# Mutating a minibinder against a MarR family regulator

Our target was a MarR family DNA-binding transcriptional regulator from Actinomycetes.

Target sequence: MTQDDATADQQLAELAERILRLARELDPHSAGGVDVVPLTGTETAVLRWIHRNPGTSPSAAAEATGLKRPNLSAALRGLEHKGLVQRSEDPDDHRHTRLQATDLADQSIARLRAFWAARLRSALADVDQDAGAALDLLDRLDAGLRGGRRS

Starting binder: SSSESESEERLKREMLRNLRRSLREFREIAEESENEELRREAERLVEETEELIEEIEEGEVPFEELNDKFWKLYRMVSEFEKRAEEIEAESQ

Folding the sequences together gives this model.
Amino acid sequence: MTQDDATADQQLAELAERILRLARELDPHSAGGVDVVPLTGTETAVLRWIHRNPGTSPSAAAEATGLKRPNLSAALRGLEHKGLVQRSEDPDDHRHTRLQATDLADQSIARLRAFWAARLRSALADVDQDAGAALDLLDRLDAGLRGGRRS
Amino acid sequence: SSSESESEERLKREMLRNLRRSLREFREIAEESENEELRREAERLVEETEELIEEIEEGEVPFEELNDKFWKLYRMVSEFEKRAEEIEAESQ
Repeated sequence: MTQDDATADQQLAELAERILRLARELDPHSAGGVDVVPLTGTETAVLRWIHRNPGTSPSAAAEATGLKRPNLSAALRGLEHKGLVQRSEDPDDHRHTRLQATDLADQSIARLRAFWAARLRSALADVDQDAGAALDLLDRLDAGLRGGRRS
Repeated sequence: SSSESESEERLKREMLRNLRRSLREFREIAEESENEELRREAERLVEETEELIEEIEEGEVPFEELNDKFWKLYRMVSEFEKRAEEIEAESQ
């Protein structure tokens, strides 16, 4: 074990700790007082899938989120109750429902993204350069960690 | 601008649908809950929800103000629903 390896390991551990701390700082529900929709983790995952995949089915949403059907059904009821998801029947086969995010959901997502942008802008000296460099790094980390899980 | 106005009108309809559903739930809690704190809070939410519905239907308030009020109320409603669930679980 060399000194350079121990230093690199310390930097990687610190990086992980900083990412986790920043995730808490950016959580609108942990920060309190932010006027966005309070969602469970399950509801968040389901809404994100539906927003990115308009017209998806409950079956596809369950598979994509890894939720069992009762948990998916509960999340959908919560999202529909909150006015964030609406369903319609397939005109050719009413046994198949289609799910779409509502305009309220689009608004909630936009408010959340504006919150994040404002928080990060206040912390960055050179927004365009610093954010771009951070995204490049985080994209490589995300791809690497996701790729390892798939292989 | 004309496309934006149509989006605002769709949002107002979705807001009203959401608010009217919430209003029915608050009235039920205000009438039926065994917990005095929940009844009192539900009664306040009834008033605030009715006021916002009226403002949206009258159409005299700028959309940005209605939108800000809606999301603030929605957060209060969601926090109230979470607290109500916690109280119900404790009483069982």

Every structure and effect here was computed, and none was measured.

## E25D/N67S

We began with binder Glu25, on helix 1, which hydrogen-bonded to target His81, and Asn67, on helix 3, which grazed target Gln107 and Arg111. Following E25D/N67S, predicted binding was enhanced, and this mutant became the current lead.

The shorter Asp25 only brushed His81, while Ser67 formed a hydrogen bond to Gln107. That bond may have outweighed the lost one, though the mutations were not tested separately.

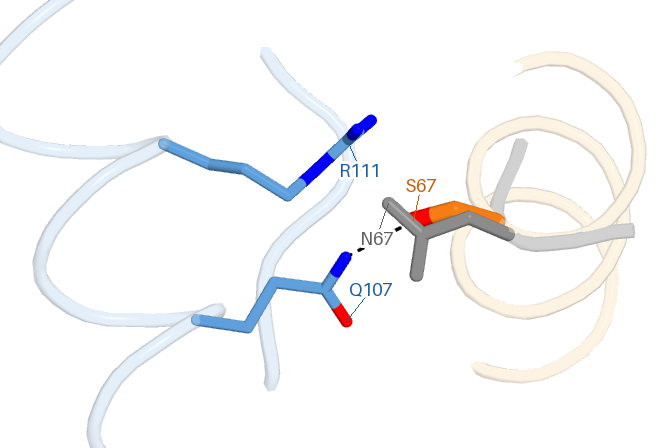
N67S beside target Gln107 and Arg111, with the old side chain gray, the new one orange and target residues blue. In every panel, a dashed line is a polar contact in that particular model; only those that persist from model to model count as bonds in the text.

## L11F/R75Q

Binder Leu11, on helix 1, lay against target Asp103, Leu104 and Gln107, while Arg75, on helix 3, made a salt bridge with target Asp35. Under L11F/R75Q, modelled binding was far worse, so we kept the current lead.

The mutant could not be placed reliably on the target. Phenylalanine may have been too bulky, or neutral glutamine a poor partner for Asp35.

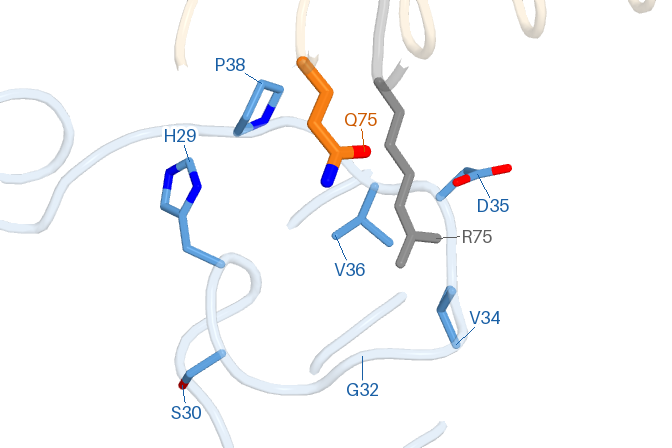
R75Q among target residues including Val34, Asp35 and Val36.

## F63W/R75H

This mutant also replaced the Arg75 that paired with target Asp35, along with helix 3 residue Phe63, which skimmed target Gln107. When F63W/R75H was made, predicted recognition of the target deteriorated sharply, and both mutations were dropped.

Again, no dependable complex emerged. Histidine is short and mostly uncharged, so the two results together suggested a need for arginine's reach and charge, although each involved another mutation.

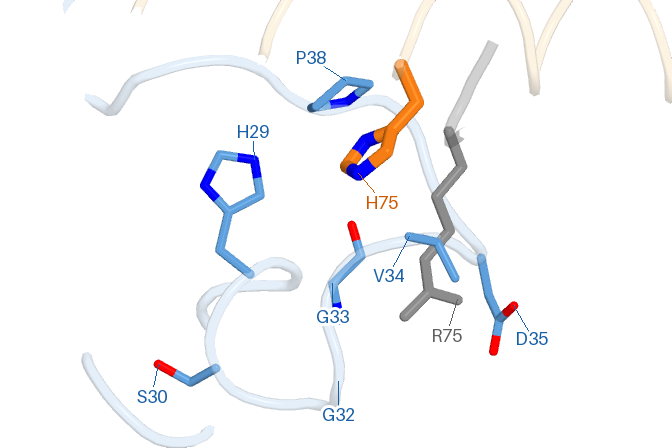
R75H near target Gly33, Val34 and Asp35.

## Y74M

Binder Tyr74, on helix 3, rested against target Val37 and Lys82 and hydrogen-bonded to the Lys82 backbone. The outcome of Y74M was a predicted gain in binding, and it joined the current lead.

Met74 kept only the Val37 contact, so the gain was not explained by added contacts. Perhaps a flexible, nonpolar chain fitted beside the valine more comfortably than a rigid ring.

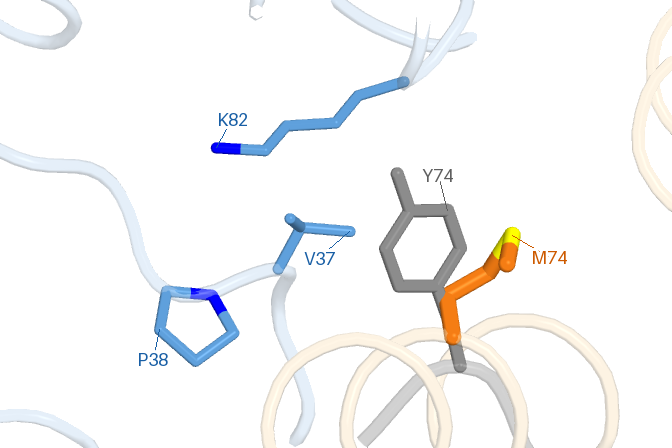
Y74M with target Val37, Pro38 and Lys82.

## R10Y/R21D

Now consider two arginines on binder helix 1: Arg10 formed a salt bridge with target Asp103, and Arg21 hydrogen-bonded to the backbone of target His81. With R10Y/R21D present, the binder's computed hold loosened greatly, and the current lead stayed.

The mutant's position on the target was uncertain. Tyrosine cannot form a salt bridge, and aspartate cannot donate a hydrogen bond to a backbone carbonyl, so either could have been responsible.

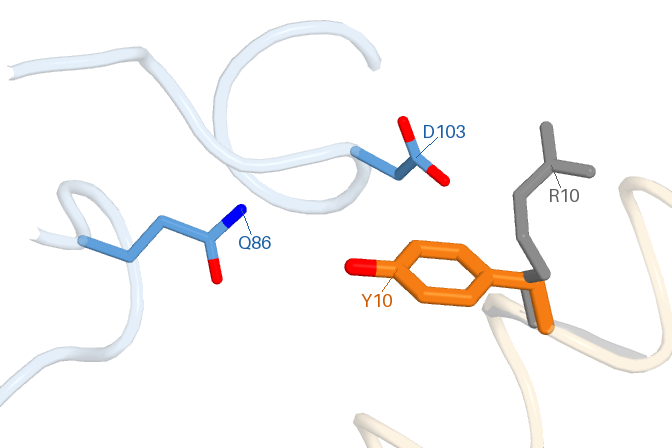
R10Y, overlaid on the earlier design's pose, with target Gln86 and Asp103.

## D25R

We returned to binder Asp25, which just reached target His81. Following D25R, predicted binding was essentially unaltered, and we retained aspartate.

Arg25 found no lasting partner on the target. Since reversing the charge mattered so little, this position probably lay at the fringe of the interface.

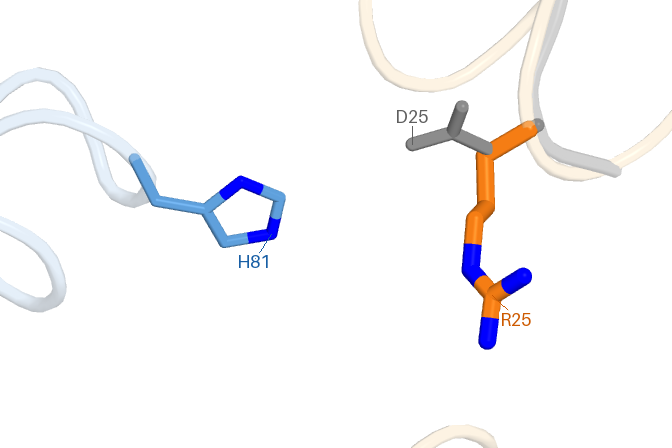
D25R beside target His81.

## N18A/D68N

Binder Asn18, on helix 1, hydrogen-bonded to the backbone of target Lys82, and Asp68, on helix 3, formed a salt bridge with target Arg111. Under N18A/D68N, modelled binding was much worse, and the pair was discarded.

Ala18 merely brushed target His81, Lys82 and Gly83, while Asn68 held Arg111 by a neutral hydrogen bond. Nearby contacts rearranged too, with binder Met74 leaving target Val37. Weakening polar anchors on both helices was a plausible cause.

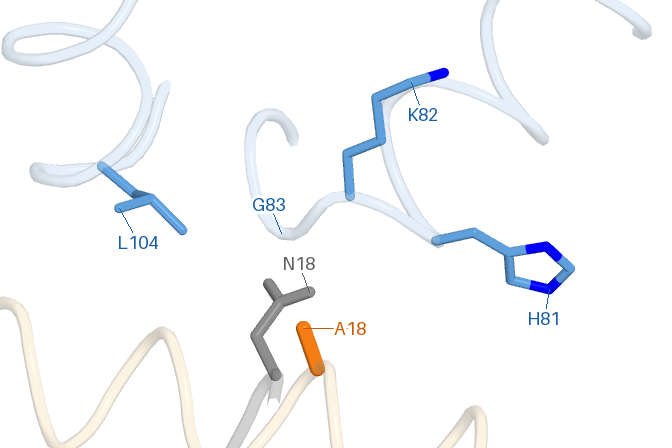
N18A with target His81, Lys82, Gly83 and Leu104.

## R10K/S67V

Here the binder residues were Arg10, paired with target Asp103, and Ser67, hydrogen-bonded to target Gln107. Once R10K/S67V was made, predicted recognition deteriorated markedly, leaving the current lead in place.

Lys10 preserved the salt bridge. Val67 leaned on target Gln107 and Arg111 but had no hydroxyl to offer, and binder Trp71 lost touch with target Gln107 and Asp35. That made the branched valine the likelier culprit, without clearing the lysine.

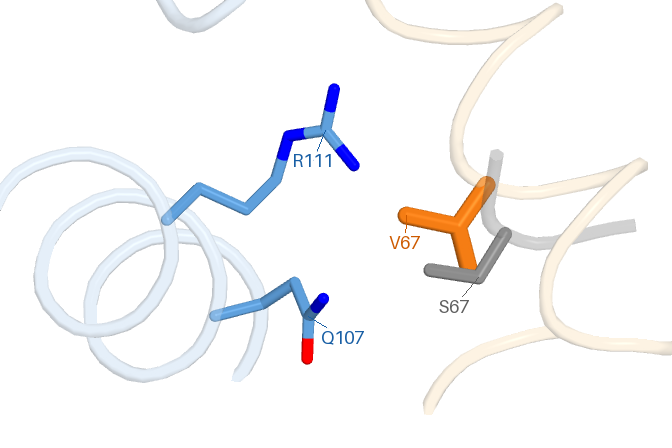
S67V next to target Gln107 and Arg111.

## L11Y/W71Q

Binder Leu11 sat against target Asp103 and Leu104. Trp71, on helix 3, spanned target Asp35, Val37, Leu84, Leu104, Gln107, Ser108 and Arg111, and hydrogen-bonded to Gln107. The outcome of L11Y/W71Q was a large predicted loss of binding, and neither mutation was kept.

No trustworthy arrangement was found. Small, polar glutamine probably could not cover the surface that the ring had, and tyrosine, like phenylalanine earlier, may have crowded position 11.

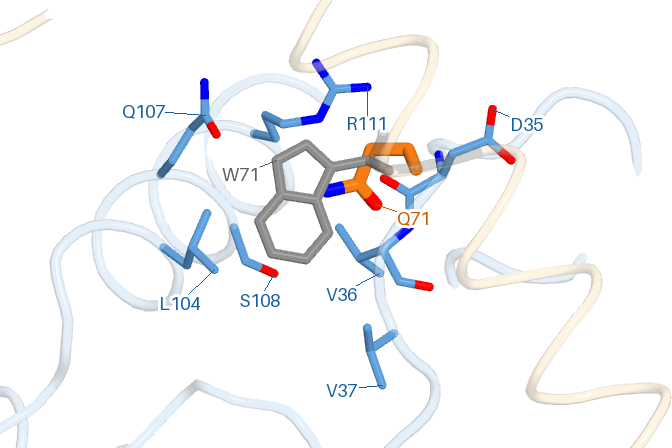
W71Q, overlaid on the earlier design's pose, with target residues including Val37, Leu104 and Arg111.

## E14R/E81D

Binder Glu14, on helix 1, hydrogen-bonded to the backbone of target Asp103 and Leu104, but put its negative charge close to that of Asp103. Binder Glu81, on helix 3, hydrogen-bonded to target His81. With E14R/E81D present, the computed hold loosened considerably, so the current lead stood.

Asp81 kept its bond. Arg14 lay against target Thr102 and Leu104, with neither the backbone bonds nor a salt bridge to Asp103. Binder Trp71 and Met74 both left target Val37, despite some new contacts elsewhere. Removing the repulsion was apparently not enough.

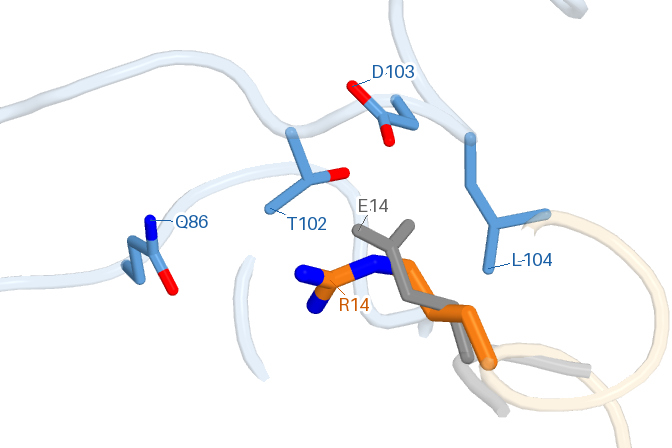
E14R with target Gln86, Thr102, Asp103 and Leu104.

## F70W/E81S

On binder helix 3, Phe70 nestled against target Leu104, and Glu81 had its hydrogen bond to target His81. Following F70W/E81S, predicted binding was greatly reduced, and we set the mutant aside.

Its placement was too doubtful to read contacts from. Tryptophan may have overfilled the space beside Leu104, or serine may have fallen short of His81.

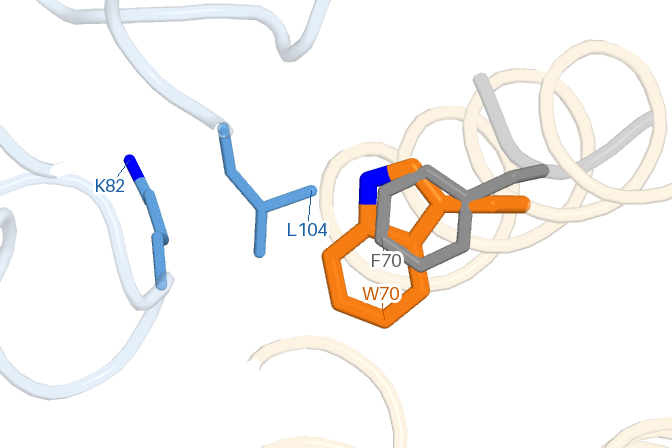
F70W near target Lys82 and Leu104.

## W71F/K72R

Binder Trp71 covered the broad patch around target Val37, Leu104 and Arg111, and its neighbor Lys72 touched target Asp35. Under W71F/K72R, modelled binding was better, giving us a new current lead.

The binder shifted on the target. Phe71 contacted Asp35, Val36, Leu104, Gln107, Ser108 and Arg111, while Arg72 only skimmed Asp35. Binder Arg17 gained a hydrogen bond to the target Glu80 backbone, Glu14 and Asn18 met target Thr102 and Lys82 respectively, and binder Glu81 released target His81. The smaller ring may have let helix 1 settle better, though its effect was not isolated.

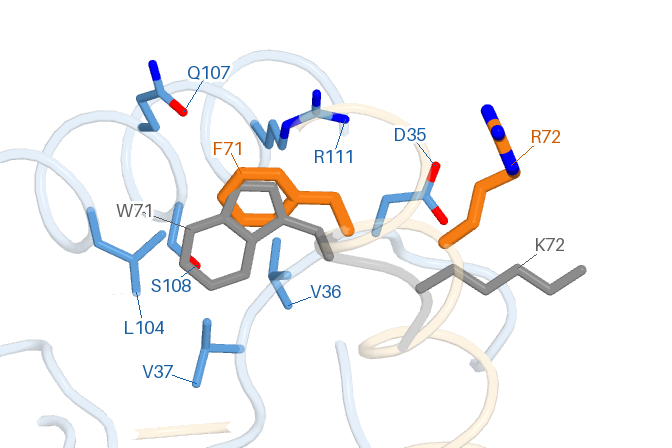
W71F/K72R with target residues including Asp35, Val36, Leu104 and Arg111.

## E14L/R72K

Binder Glu14 now lay against target Thr102 and Leu104, bonded to the Leu104 backbone and still close to the like-charged Asp103. Arg72 grazed target Asp35. When E14L/R72K was made, predicted recognition improved, and both mutations entered the current lead.

Leu14 fitted against target Gly83, Thr102 and Leu104, while the restored Lys72 remained marginal. Leucine was thus the likelier contributor. Arginine had also removed the repulsion, but leucine offered a compact, uncharged surface that probably suited this spot better.

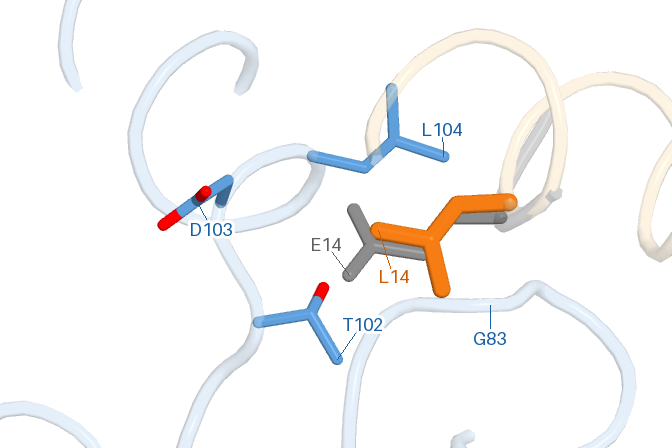
E14L among target Gly83, Thr102, Asp103 and Leu104.

## S7R/E86A

Binder Ser7, on helix 1, brushed target Asp103, and Glu86, on helix 3, had no persistent target contact. The outcome of S7R/E86A was no real change in predicted binding, so neither was adopted.

Arg7 skimmed target Asp103 and Gln107 without forming a salt bridge, and Ala86 stayed clear. Binder Lys82 gained a hydrogen bond to the target His29 backbone, to no evident benefit. Both mutated positions seemed peripheral.

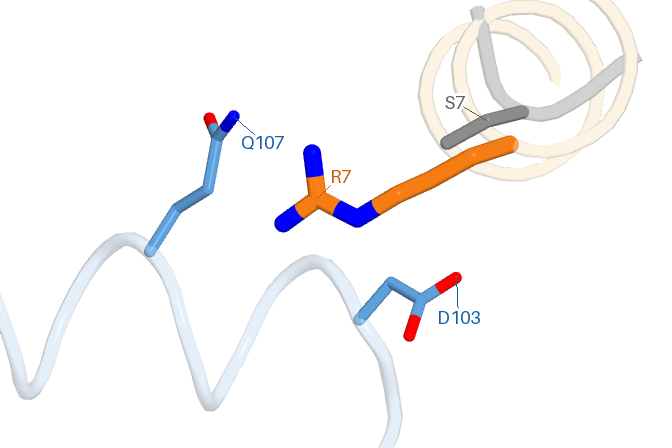
S7R near target Asp103 and Gln107.

## E60R/K82E

Binder Glu60 sat in a loop with no stable target contact, while the binder's Lys82, on helix 3, rested on target His29. With E60R/K82E present, the modelled hold loosened substantially, and the current lead was retained.

Arg60 found no partner, and Glu82 hardly reached His29. Binder Met15, Met74 and Arg75 lost contact with target Leu104, Val36 and Val34 respectively. Losing the lysine may have unseated helix 3, though either charge reversal could have contributed.

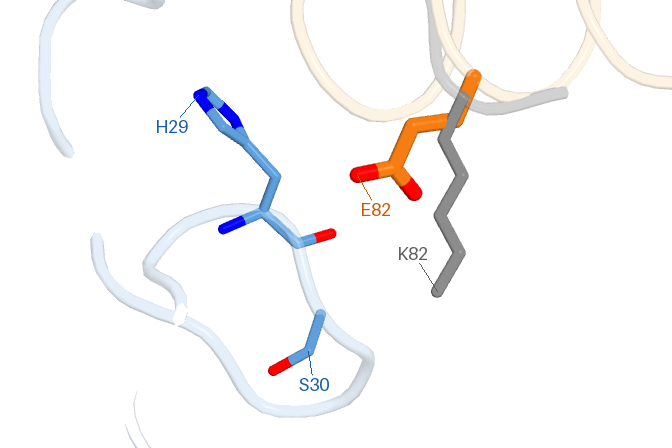
K82E beside target His29 and Ser30.

## E43R

Binder Glu43, on helix 2, made no consistent contact with the target. Following E43R, predicted binding was severely reduced, and the mutation was rejected.

The mutant had no reliable placement, which the contacts could not explain. One possibility was that the charge reversal disturbed the binder's own helices.

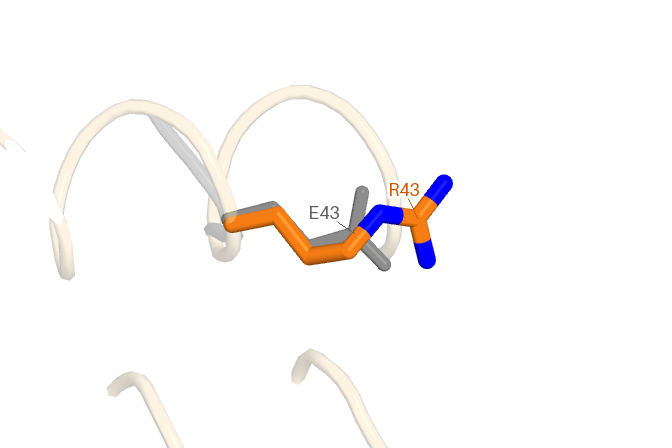
E43R overlaid on the earlier design's pose, with no target residue close enough to draw.

## The resulting design

The best design was the lead reached with E14L/R72K, which differed from the start by E14L/E25D/N67S/W71F/Y74M. Its predicted binding was far better than the starting binder's, and its interface was modelled with confidence.

Final binder: SSSESESEERLKRLMLRNLRRSLRDFREIAEESENEELRREAERLVEETEELIEEIEEGEVPFEELSDKFFKLMRMVSEFEKRAEEIEAESQ

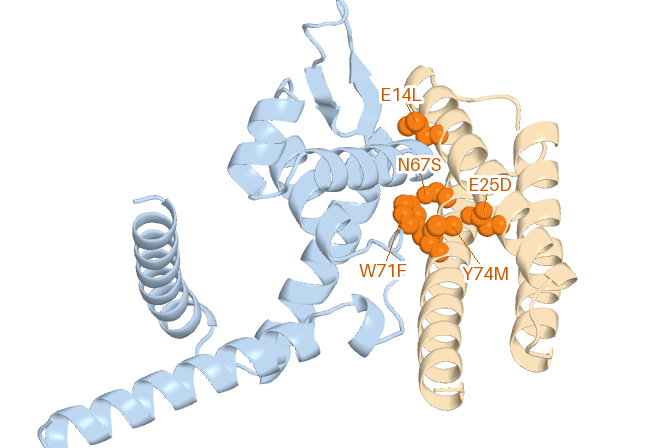
The whole final complex, with the target pale blue, the binder pale orange and side chains that differ from the start as orange spheres.

## What this target wanted

The predictions favored a nonpolar center built from binder helices 1 and 3. Leu11, Leu14, Met15, Phe70 and Phe71 gathered around target Leu104, while Met74, Val77 and Ser78 met the target's loop from Val36 to Pro38. Moderate size seemed to suit this surface: leucine at 11 and 14, phenylalanine at 70 and 71, and methionine at 74.

Around that center, they favored complementary charges, with binder Arg10, Asp68 and Arg75 facing target Asp103, Arg111 and Asp35 respectively. Binder Arg17, Asn18 and Arg21 supplied hydrogen bonds along target Glu80 to Lys82, and binder Lys82 lay against target His29. Small, polar serine suited position 67, while positions 7, 25 and 86 appeared tolerant.

Remembering that most mutations came in pairs, the predictions argued against larger rings at 11 or 70, charge at 14, valine at 67, glutamine at 71, and giving up the salt bridges or the hydrogen bond from Asn18. They also cautioned against reversing the charge at binder position 82, or even at 43, away from the interface.